The target is the bacterial DNA mismatch repair protein MutT.

Target sequence: MAHRALSRVLLVDEHDRVLMFLQYGKTRDVPPRWITPGGGVDPGETHDDAAKREVYEETGLRLKTVGAPFLDEDFDPDQRWHPYQTGHWAWYLERVTEFEPSREEWTDEERVDIVEWRWIPLAELDGGEVDGFELEPARLADLVRTGLARLAG

Starting minibinder sequence: PPRPTIWERLSVEVRRALILARAEIVRLEAEDDREGLQQTAIDVFRYLLASLGPEFSAVRRIVRRYLALAERRRLTLADFEEFVEYLKRN

Backbone model:
Amino acid sequence: MAHRALSRVLLVDEHDRVLMFLQYGKTRDVPPRWITPGGGVDPGETHDDAAKREVYEETGLRLKTVGAPFLDEDFDPDQRWHPYQTGHWAWYLERVTEFEPSREEWTDEERVDIVEWRWIPLAELDGGEVDGFELEPARLADLVRTGLARLAG
Amino acid sequence: PPRPTIWERLSVEVRRALILARAEIVRLEAEDDREGLQQTAIDVFRYLLASLGPEFSAVRRIVRRYLALAERRRLTLADFEEFVEYLKRN
Repeated sequence: MAHRALSRVLLVDEHDRVLMFLQYGKTRDVPPRWITPGGGVDPGETHDDAAKREVYEETGLRLKTVGAPFLDEDFDPDQRWHPYQTGHWAWYLERVTEFEPSREEWTDEERVDIVEWRWIPLAELDGGEVDGFELEPARLADLVRTGLARLAG
Repeated sequence: PPRPTIWERLSVEVRRALILARAEIVRLEAEDDREGLQQTAIDVFRYLLASLGPEFSAVRRIVRRYLALAERRRLTLADFEEFVEYLKRN
């Protein structure tokens, strides 16, 4: 049974804005969606390792440490995750100062598929879309608030 | 309160169309598809002229200039980005 382990990192600035990428998935038949930094856990990595590596690869930001994930969650992969049949997400939240993501580590595909990046105010995420493009996941604003509450706690 | 930019005054549908057009133009430039780039720009500029009312008269004049470049097959990605930046700054 193929299993997909993922780490996702919510980067939230001092003004409660979230760094997001408007990005195409595997095909351009589906509109791009707003996603956060993250990706799969590689062989020999922990979820923490993957979180730090993906943030560096996608933004250039080097996190010295990450806290414990504020949410661990199984998910049922859809067709986009073929051949994986089960999945698990670890969600992290980090307070940062606003910065411009570096494109240095992007692949050639990412340079075309990442349409734009934006620091989006948390309040604008409540509608489930920004500029007519959906969020991935749809309830991202709730996840951000959960992460912020646990960080304050 | 600060005056909204032209970009902020556009409908969600128009902003979405411009974002998608830019994304397609970036892809077509990477593929060295010069004709596809011009046609994508033509399509979105014509859509803008059909969608924007007289309250956007200055914008409509600017769109006609960029449309003319695309019709002559001379529009670049930099030209398209300049237009979008104009909307966001003003």

All structures and effects described here are computed predictions, and no binding was measured.

## Design 1

R16F, A23S and E24L alter the binder's first helix. R16 hydrogen-bonds to the backbone of target G132 and lies against G132 and F133, A23 rests on target V115, and E24 grazes target R28.

The design is expected to be a much weaker binder than the starting sequence, which remains the parent. No reliable binding position emerges. Phenylalanine cannot donate the hydrogen bond that arginine supplies, which may contribute, but the three replacements cannot be judged separately.

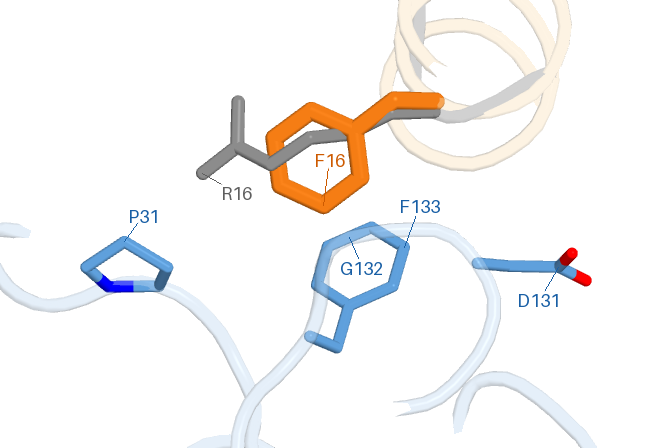
R16F superposed on the parent's pose near target P31, D131, G132 and F133, with the old side chain gray, the new one orange and target residues blue. These views use one predicted model apiece and draw its polar contacts as dashes; a bond that most other predictions lack is treated as absent in the text.

## Design 2

The replacements are I19L, R22K and A23G, all in helix 1. In the parent sequence, I19 contacts target D131 and F133, R22 hydrogen-bonds to the backbone of target V115, and A23 sits against that valine.

This is a better predicted binder, and it becomes the parent sequence. L19 keeps the isoleucine's contacts and also reaches target L22 and E116. K22 retains the backbone hydrogen bond, lies along V115 and adds a salt bridge to E116, while the backbone of G23 hydrogen-bonds to target R28. Elsewhere, binder V26 meets target V112 and binder K88 pairs with E116, although binder L20 loses target P32. Leucine's different branching and the removal of a methyl group at position 23 may let the helix settle more closely, but no single replacement can be credited.

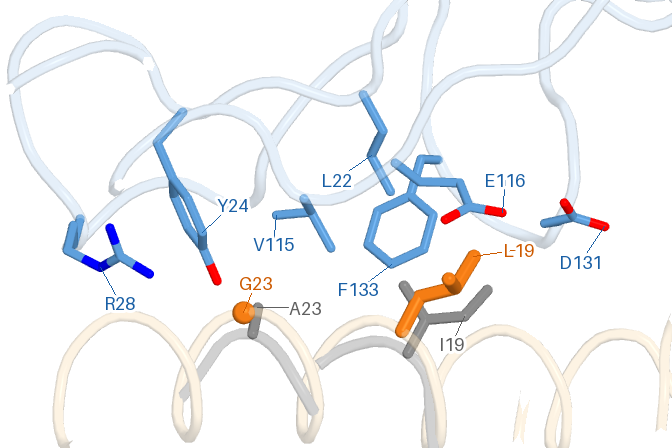
I19L and A23G with target L22, Y24, R28, V115, E116, D131 and F133.

## Design 3

R15M replaces a helix 1 arginine that lies against target D131 and forms a salt bridge with it.

Predicted binding is weaker, so the parent sequence is kept. M15 still touches D131, but its neutral side chain cannot pair with the carboxylate. The charge therefore seems to matter in addition to side-chain length.

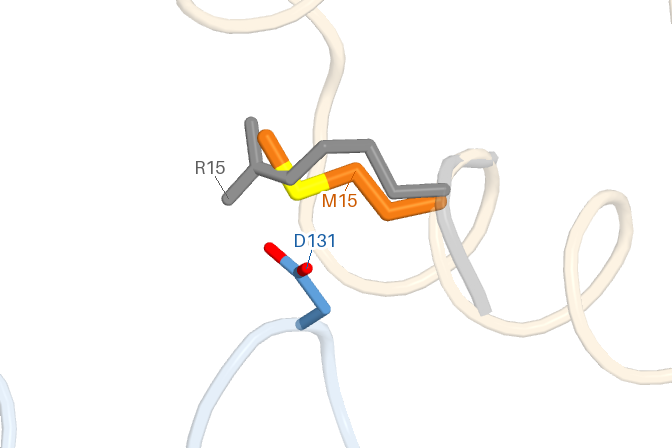
R15M beside target D131.

## Design 4

K88R is a conservative replacement in helix 4, where the lysine forms a salt bridge with target E116.

The design is expected to be a stronger binder, and R88 is carried forward. The arginine pairs with both E116 and D131 of the target. Binder W7, in a loop, now contacts D131 and hydrogen-bonds to it, while binder L19 loses touch with E116. The longer reach and broad guanidinium group of arginine probably let it span the acidic residues, apparently outweighing any repulsion from nearby target R118.

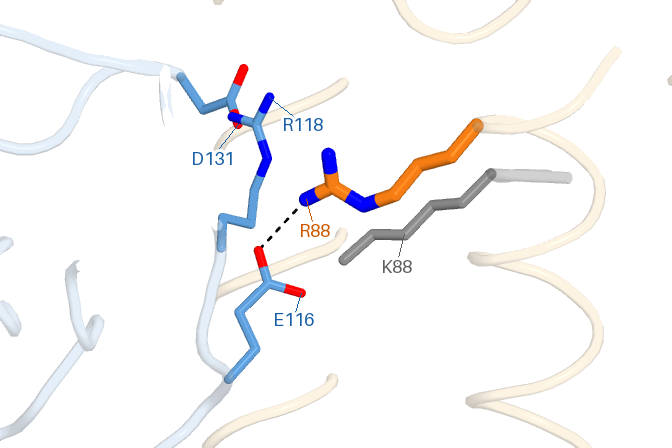
K88R with target E116, R118 and D131.

## Design 5

V12I, L20Y and A30K each enlarge a side chain in helix 1. V12 makes glancing contact with target D131 and G132, L20 lies against target F133, and A30 just reaches target V112.

The result is a much poorer predicted binder, and the parent sequence stands. I12 remains peripheral, Y20 still meets F133, and K30 makes fuller contact with V112. These contacts do not account for the decline.

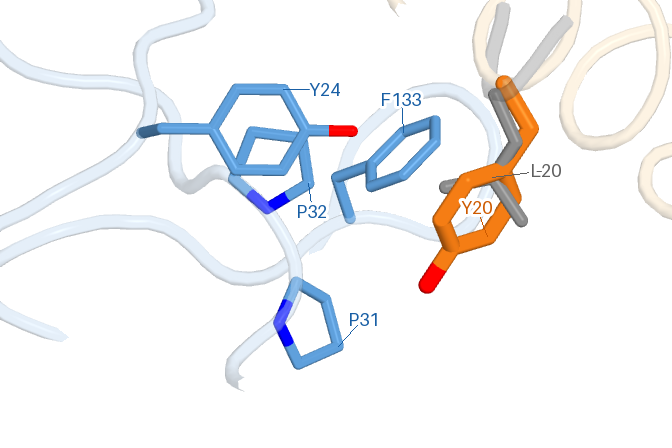
L20Y with target Y24, P31, P32 and F133.

## Design 6

V44I adds a methylene group in helix 2, at a position with no consistent contact with the target.

Predicted binding is essentially unchanged, and the parent sequence keeps V44. The isoleucine also stays clear of the target, which fits the neutral effect of so modest a replacement.

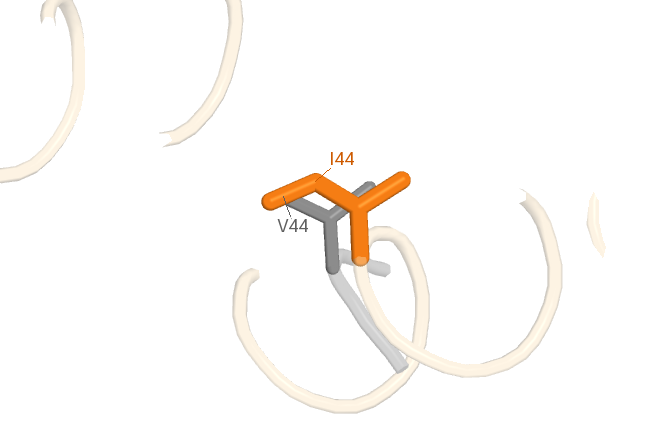
V44I, with no target residue near enough to be drawn.

## Design 7

R16S, L19Y, L20W and A30L are combined in helix 1. R16 bonds to the backbone of target G132 and lies against G132 and F133. L19 contacts target L22, D131 and F133, L20 also contacts F133, and A30 brushes target V112.

Together they give what is expected to be a far weaker binder, and none is retained. S16 touches F133 but loses G132. Y19 keeps target L22 and F133 and exchanges D131 for V115 and E116, while W20 moves to target R28 and L30 to target D108. Binder R15 gains a hydrogen bond to the D131 backbone and binder V26 reaches target R111. Binder R27 is no longer charge-to-charge with R28, but the K22 salt bridge to E116 and the packing of W7 against D131 are lost. The bulky aromatic rings may displace the helix, and serine is probably too short to replace the arginine's hydrogen bond.

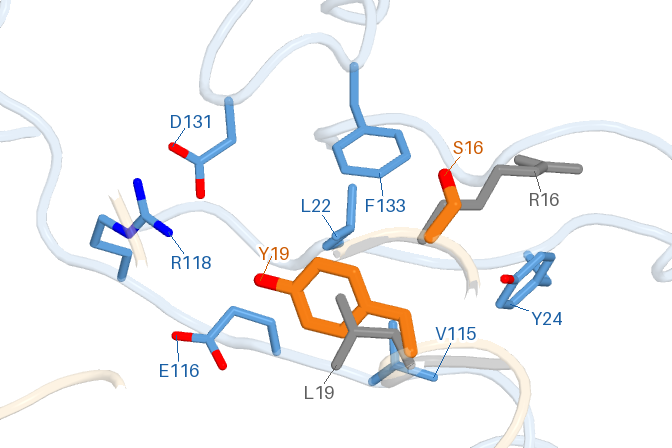
L19Y and R16S, with the parent superposed on the new pose, near target L22, V115, E116, D131 and F133.

## Design 8

This design carries V26T and L28A in helix 1 and L75V in a loop. V26 rests against target V112, whereas neither leucine regularly meets the target.

It is a poorer predicted binder and does not replace the parent sequence. T26 only skims target R111, V112 and I114, and A28 and V75 make no lasting contact. Exchanging a methyl group for a hydroxyl plausibly loosens a hydrophobic contact, although the shortened leucines could also affect the binder's own packing.

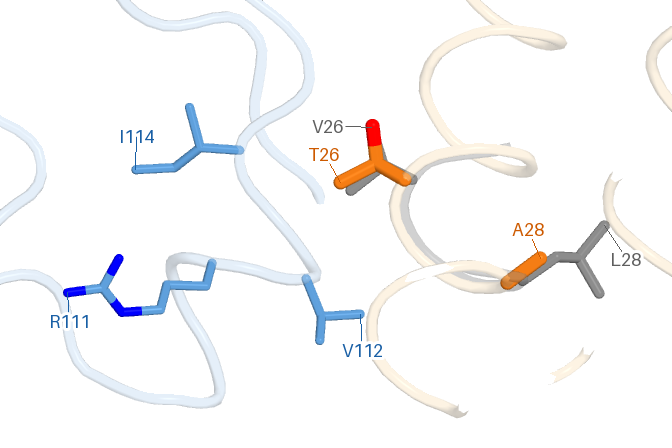
V26T and L28A with target R111, V112 and I114.

## Design 9

L18I and L28A in helix 1 accompany A68G in helix 3 and V84I in helix 4. None of the original residues is in persistent contact with the target.

The combination is expected to be a stronger binder, and all four replacements enter the parent sequence. I84 lightly touches target E116, and the others remain away from the interface. That marginal contact explains little, so the gain may come from how the binder's helices fit together. L28A also appears in design 8, so it is at least tolerated in some combinations.

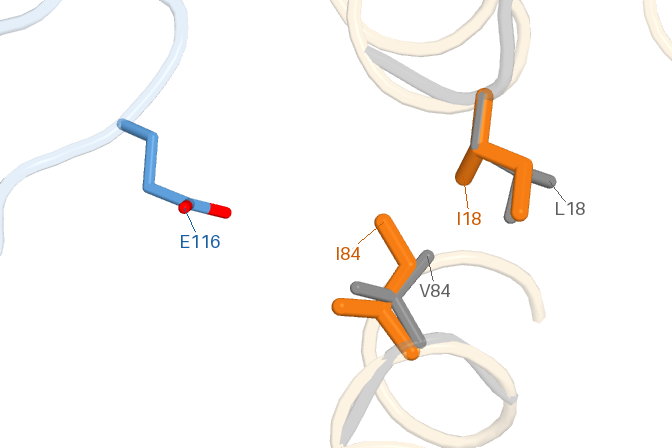
V84I and L18I with target E116.

## Design 10

R15E, K22R and E24L replace charged residues of helix 1. R15 forms a salt bridge with target D131, and E24 now forms one with target R28. K22 pairs with target E116, contacts V115 and bonds to its backbone.

Expected binding is much weaker, and the parent sequence is retained. The complex cannot be modelled with confidence. E15 would face an aspartate with a like charge, and L24 cannot pair with R28. Arginine at position 22 is compatible with an interface in the starting sequence, so the other replacements are the likelier causes.

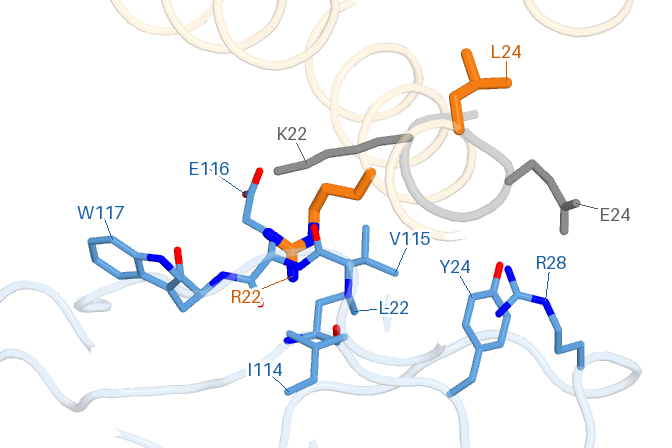
K22R and E24L superposed on the parent's pose near target Y24, R28, V115 and E116.

## Design 11

The replacements are L19H, L20M and K22H. Both leucines contact target F133, with L19 also meeting target L22 and D131, and K22 engages target V115 and E116.

A far poorer predicted binder results, leaving the parent sequence unchanged. No dependable placement on the target is found. A polar imidazole may suit the largely hydrophobic surroundings of position 19 poorly, and histidine is shorter than lysine and mostly neutral. This design does not separate those effects from that of L20M.

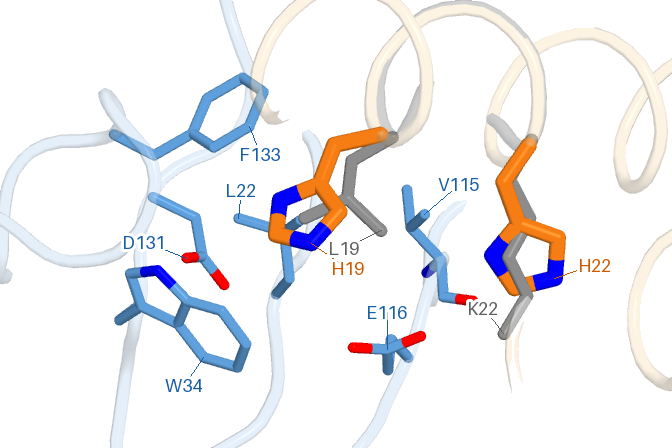
L19H and K22H superposed on the parent's pose near target L22, V115, E116, D131 and F133.

## Design 12

K22H is made alone, replacing the lysine that lies along target V115, hydrogen-bonds to its backbone and pairs with E116.

This design is expected to be a much weaker binder, and K22 stays. The binder shifts on the target, and H22 holds no consistent contact. A long, positively charged side chain here probably helps fix the helix against the target strand. This replacement could suffice to explain the result of design 11.

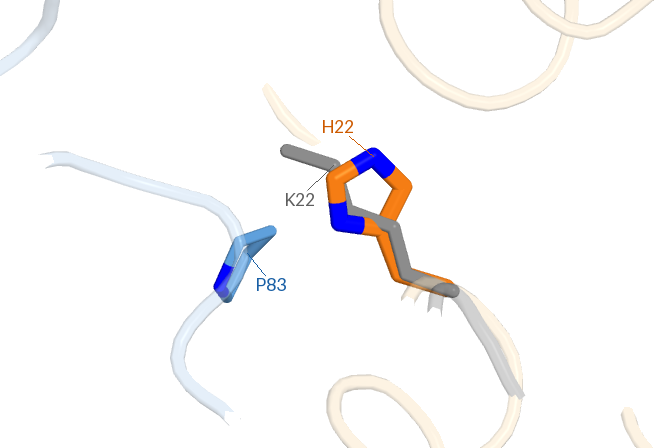
K22H, with the parent superposed on the new pose, near target P83.

## Design 13

R15F puts an aromatic ring in place of the arginine that contacts target D131 and forms a salt bridge with it.

The design is a much poorer predicted binder and is set aside. Its position on the target is uncertain. Like methionine in design 3, phenylalanine removes the charge, and its rigid ring may be harder to accommodate beside a carboxylate, which would explain the larger penalty.

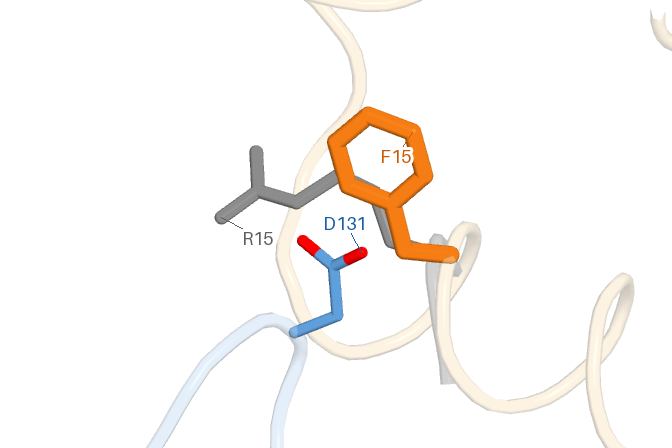
R15F beside target D131.

## Design 14

R15M, E24D and V26L in helix 1 are joined by E81Q in helix 4. R15, E24 and E81 form salt bridges with target D131, R28 and R103, respectively, and V26 contacts target V112.

Predicted binding falls sharply, so the parent sequence is kept. M15 touches D131 without charge pairing, the shorter D24 hardly reaches R28, and Q81 loses R103. L26 lies against target V115 instead of V112. The decline exceeds that for R15M alone in an earlier parent, suggesting that the lost salt bridges and altered packing add up.

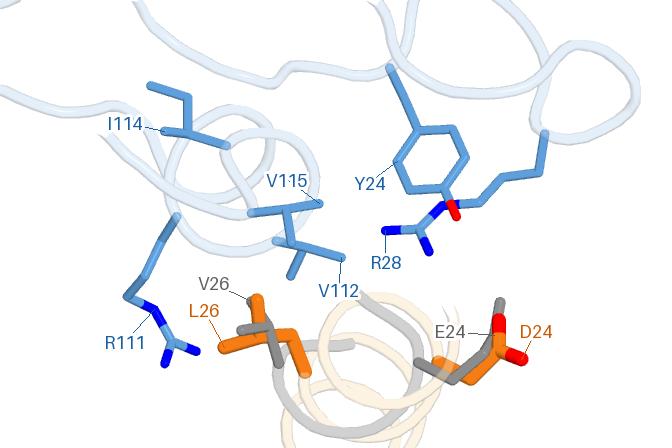
V26L and E24D with target Y24, R28, V112 and V115.

## Design 15

W7K, L20K, K22E and V26F are introduced together. W7 contacts and hydrogen-bonds to target D131, L20 meets target F133, K22 engages target V115 and E116, and V26 rests on target V112.

The design is expected to be a far weaker binder, and nothing is carried forward. No credible complex is obtained. E22 would probably repel E116, K20 puts a charge at a hydrophobic contact, and F26 may crowd V112, but their contributions and that of W7K are unresolved.

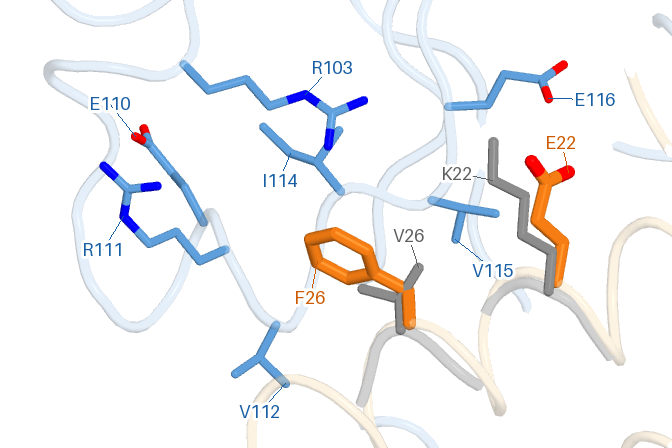
K22E and V26F superposed on the parent's pose near target R111, V112, V115 and E116.

## Design 16

R16I, K22M and E24P fall in helix 1. R16 and K22 hydrogen-bond to the target backbone at G132 and V115, respectively, while K22 pairs with target E116 and E24 with target R28.

Compared with the parent sequence, which is retained, this is a much poorer predicted binder. It has no well-defined binding position. None of the new side chains can make the former polar interactions, and proline may also distort the helix.

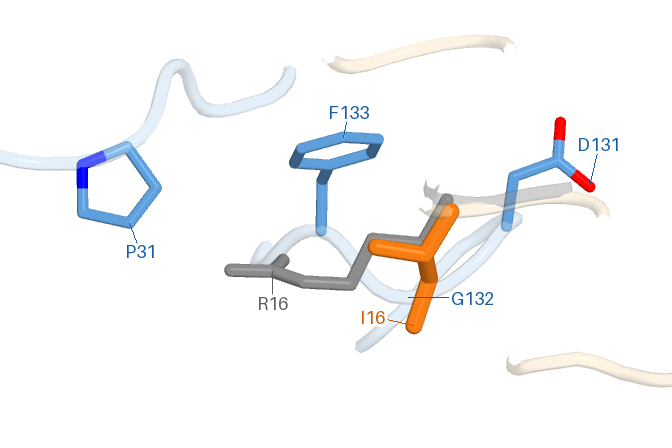
R16I superposed on the parent's pose near target P31, D131, G132 and F133.

## Design 17

The replacements are R15Q, K22H and R27D. R15 pairs with target D131, and K22 engages target V115 and E116. R27 lies against target V112 and R28, close to the latter's positive charge.

Binding is expected to be much weaker, and the parent sequence again stands. The prediction settles on no trustworthy arrangement. D27 could in principle attract R28, but any benefit would be masked, since K22H is damaging alone and Q15 lacks the charge that pairs with D131.

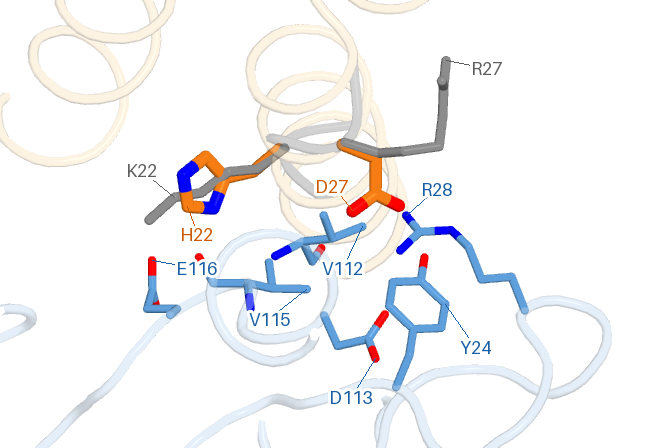
K22H and R27D superposed on the parent's pose near target R28, V112, V115 and E116.

## Final sequence and interface preferences

The best sequence is design 9, which carries L18I, I19L, R22K, A23G, L28A, A68G, V84I and K88R. It is expected to be a much stronger binder than the starting sequence, and its interface is predicted with confidence.

Final sequence: PPRPTIWERLSVEVRRAILLAKGEIVRAEAEDDREGLQQTAIDVFRYLLASLGPEFSAVRRIVRRYLGLAERRRLTLADFEEFIEYLRRN

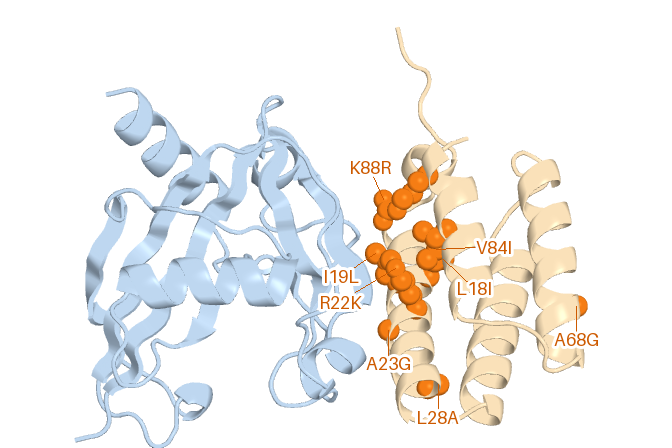
The final complex, with the target pale blue, the binder pale orange and side chains that differ from the start as orange spheres.

The predictions favor long, positively charged binder side chains facing target E116 and D131. Single replacements give the clearest support: arginine over methionine or phenylalanine at position 15, lysine over histidine at 22, and arginine over lysine at 88. Binder W7 also hydrogen-bonds to D131, while R16, K22 and G23 form hydrogen bonds involving backbone atoms, with target G132, V115 and R28, respectively.

Evidence for the other positions comes from combined replacements and is less certain. The favored design places moderately sized aliphatic residues at the hydrophobic contacts, with L19 and L20 against target F133 and V26 against target V112. Glutamates at binder positions 24 and 81 complement target R28 and R103. The predictions argue against removing or reversing these paired charges, shortening the side chains that reach the target backbone, or placing bulky aromatic or polar residues at positions 19, 20 and 26.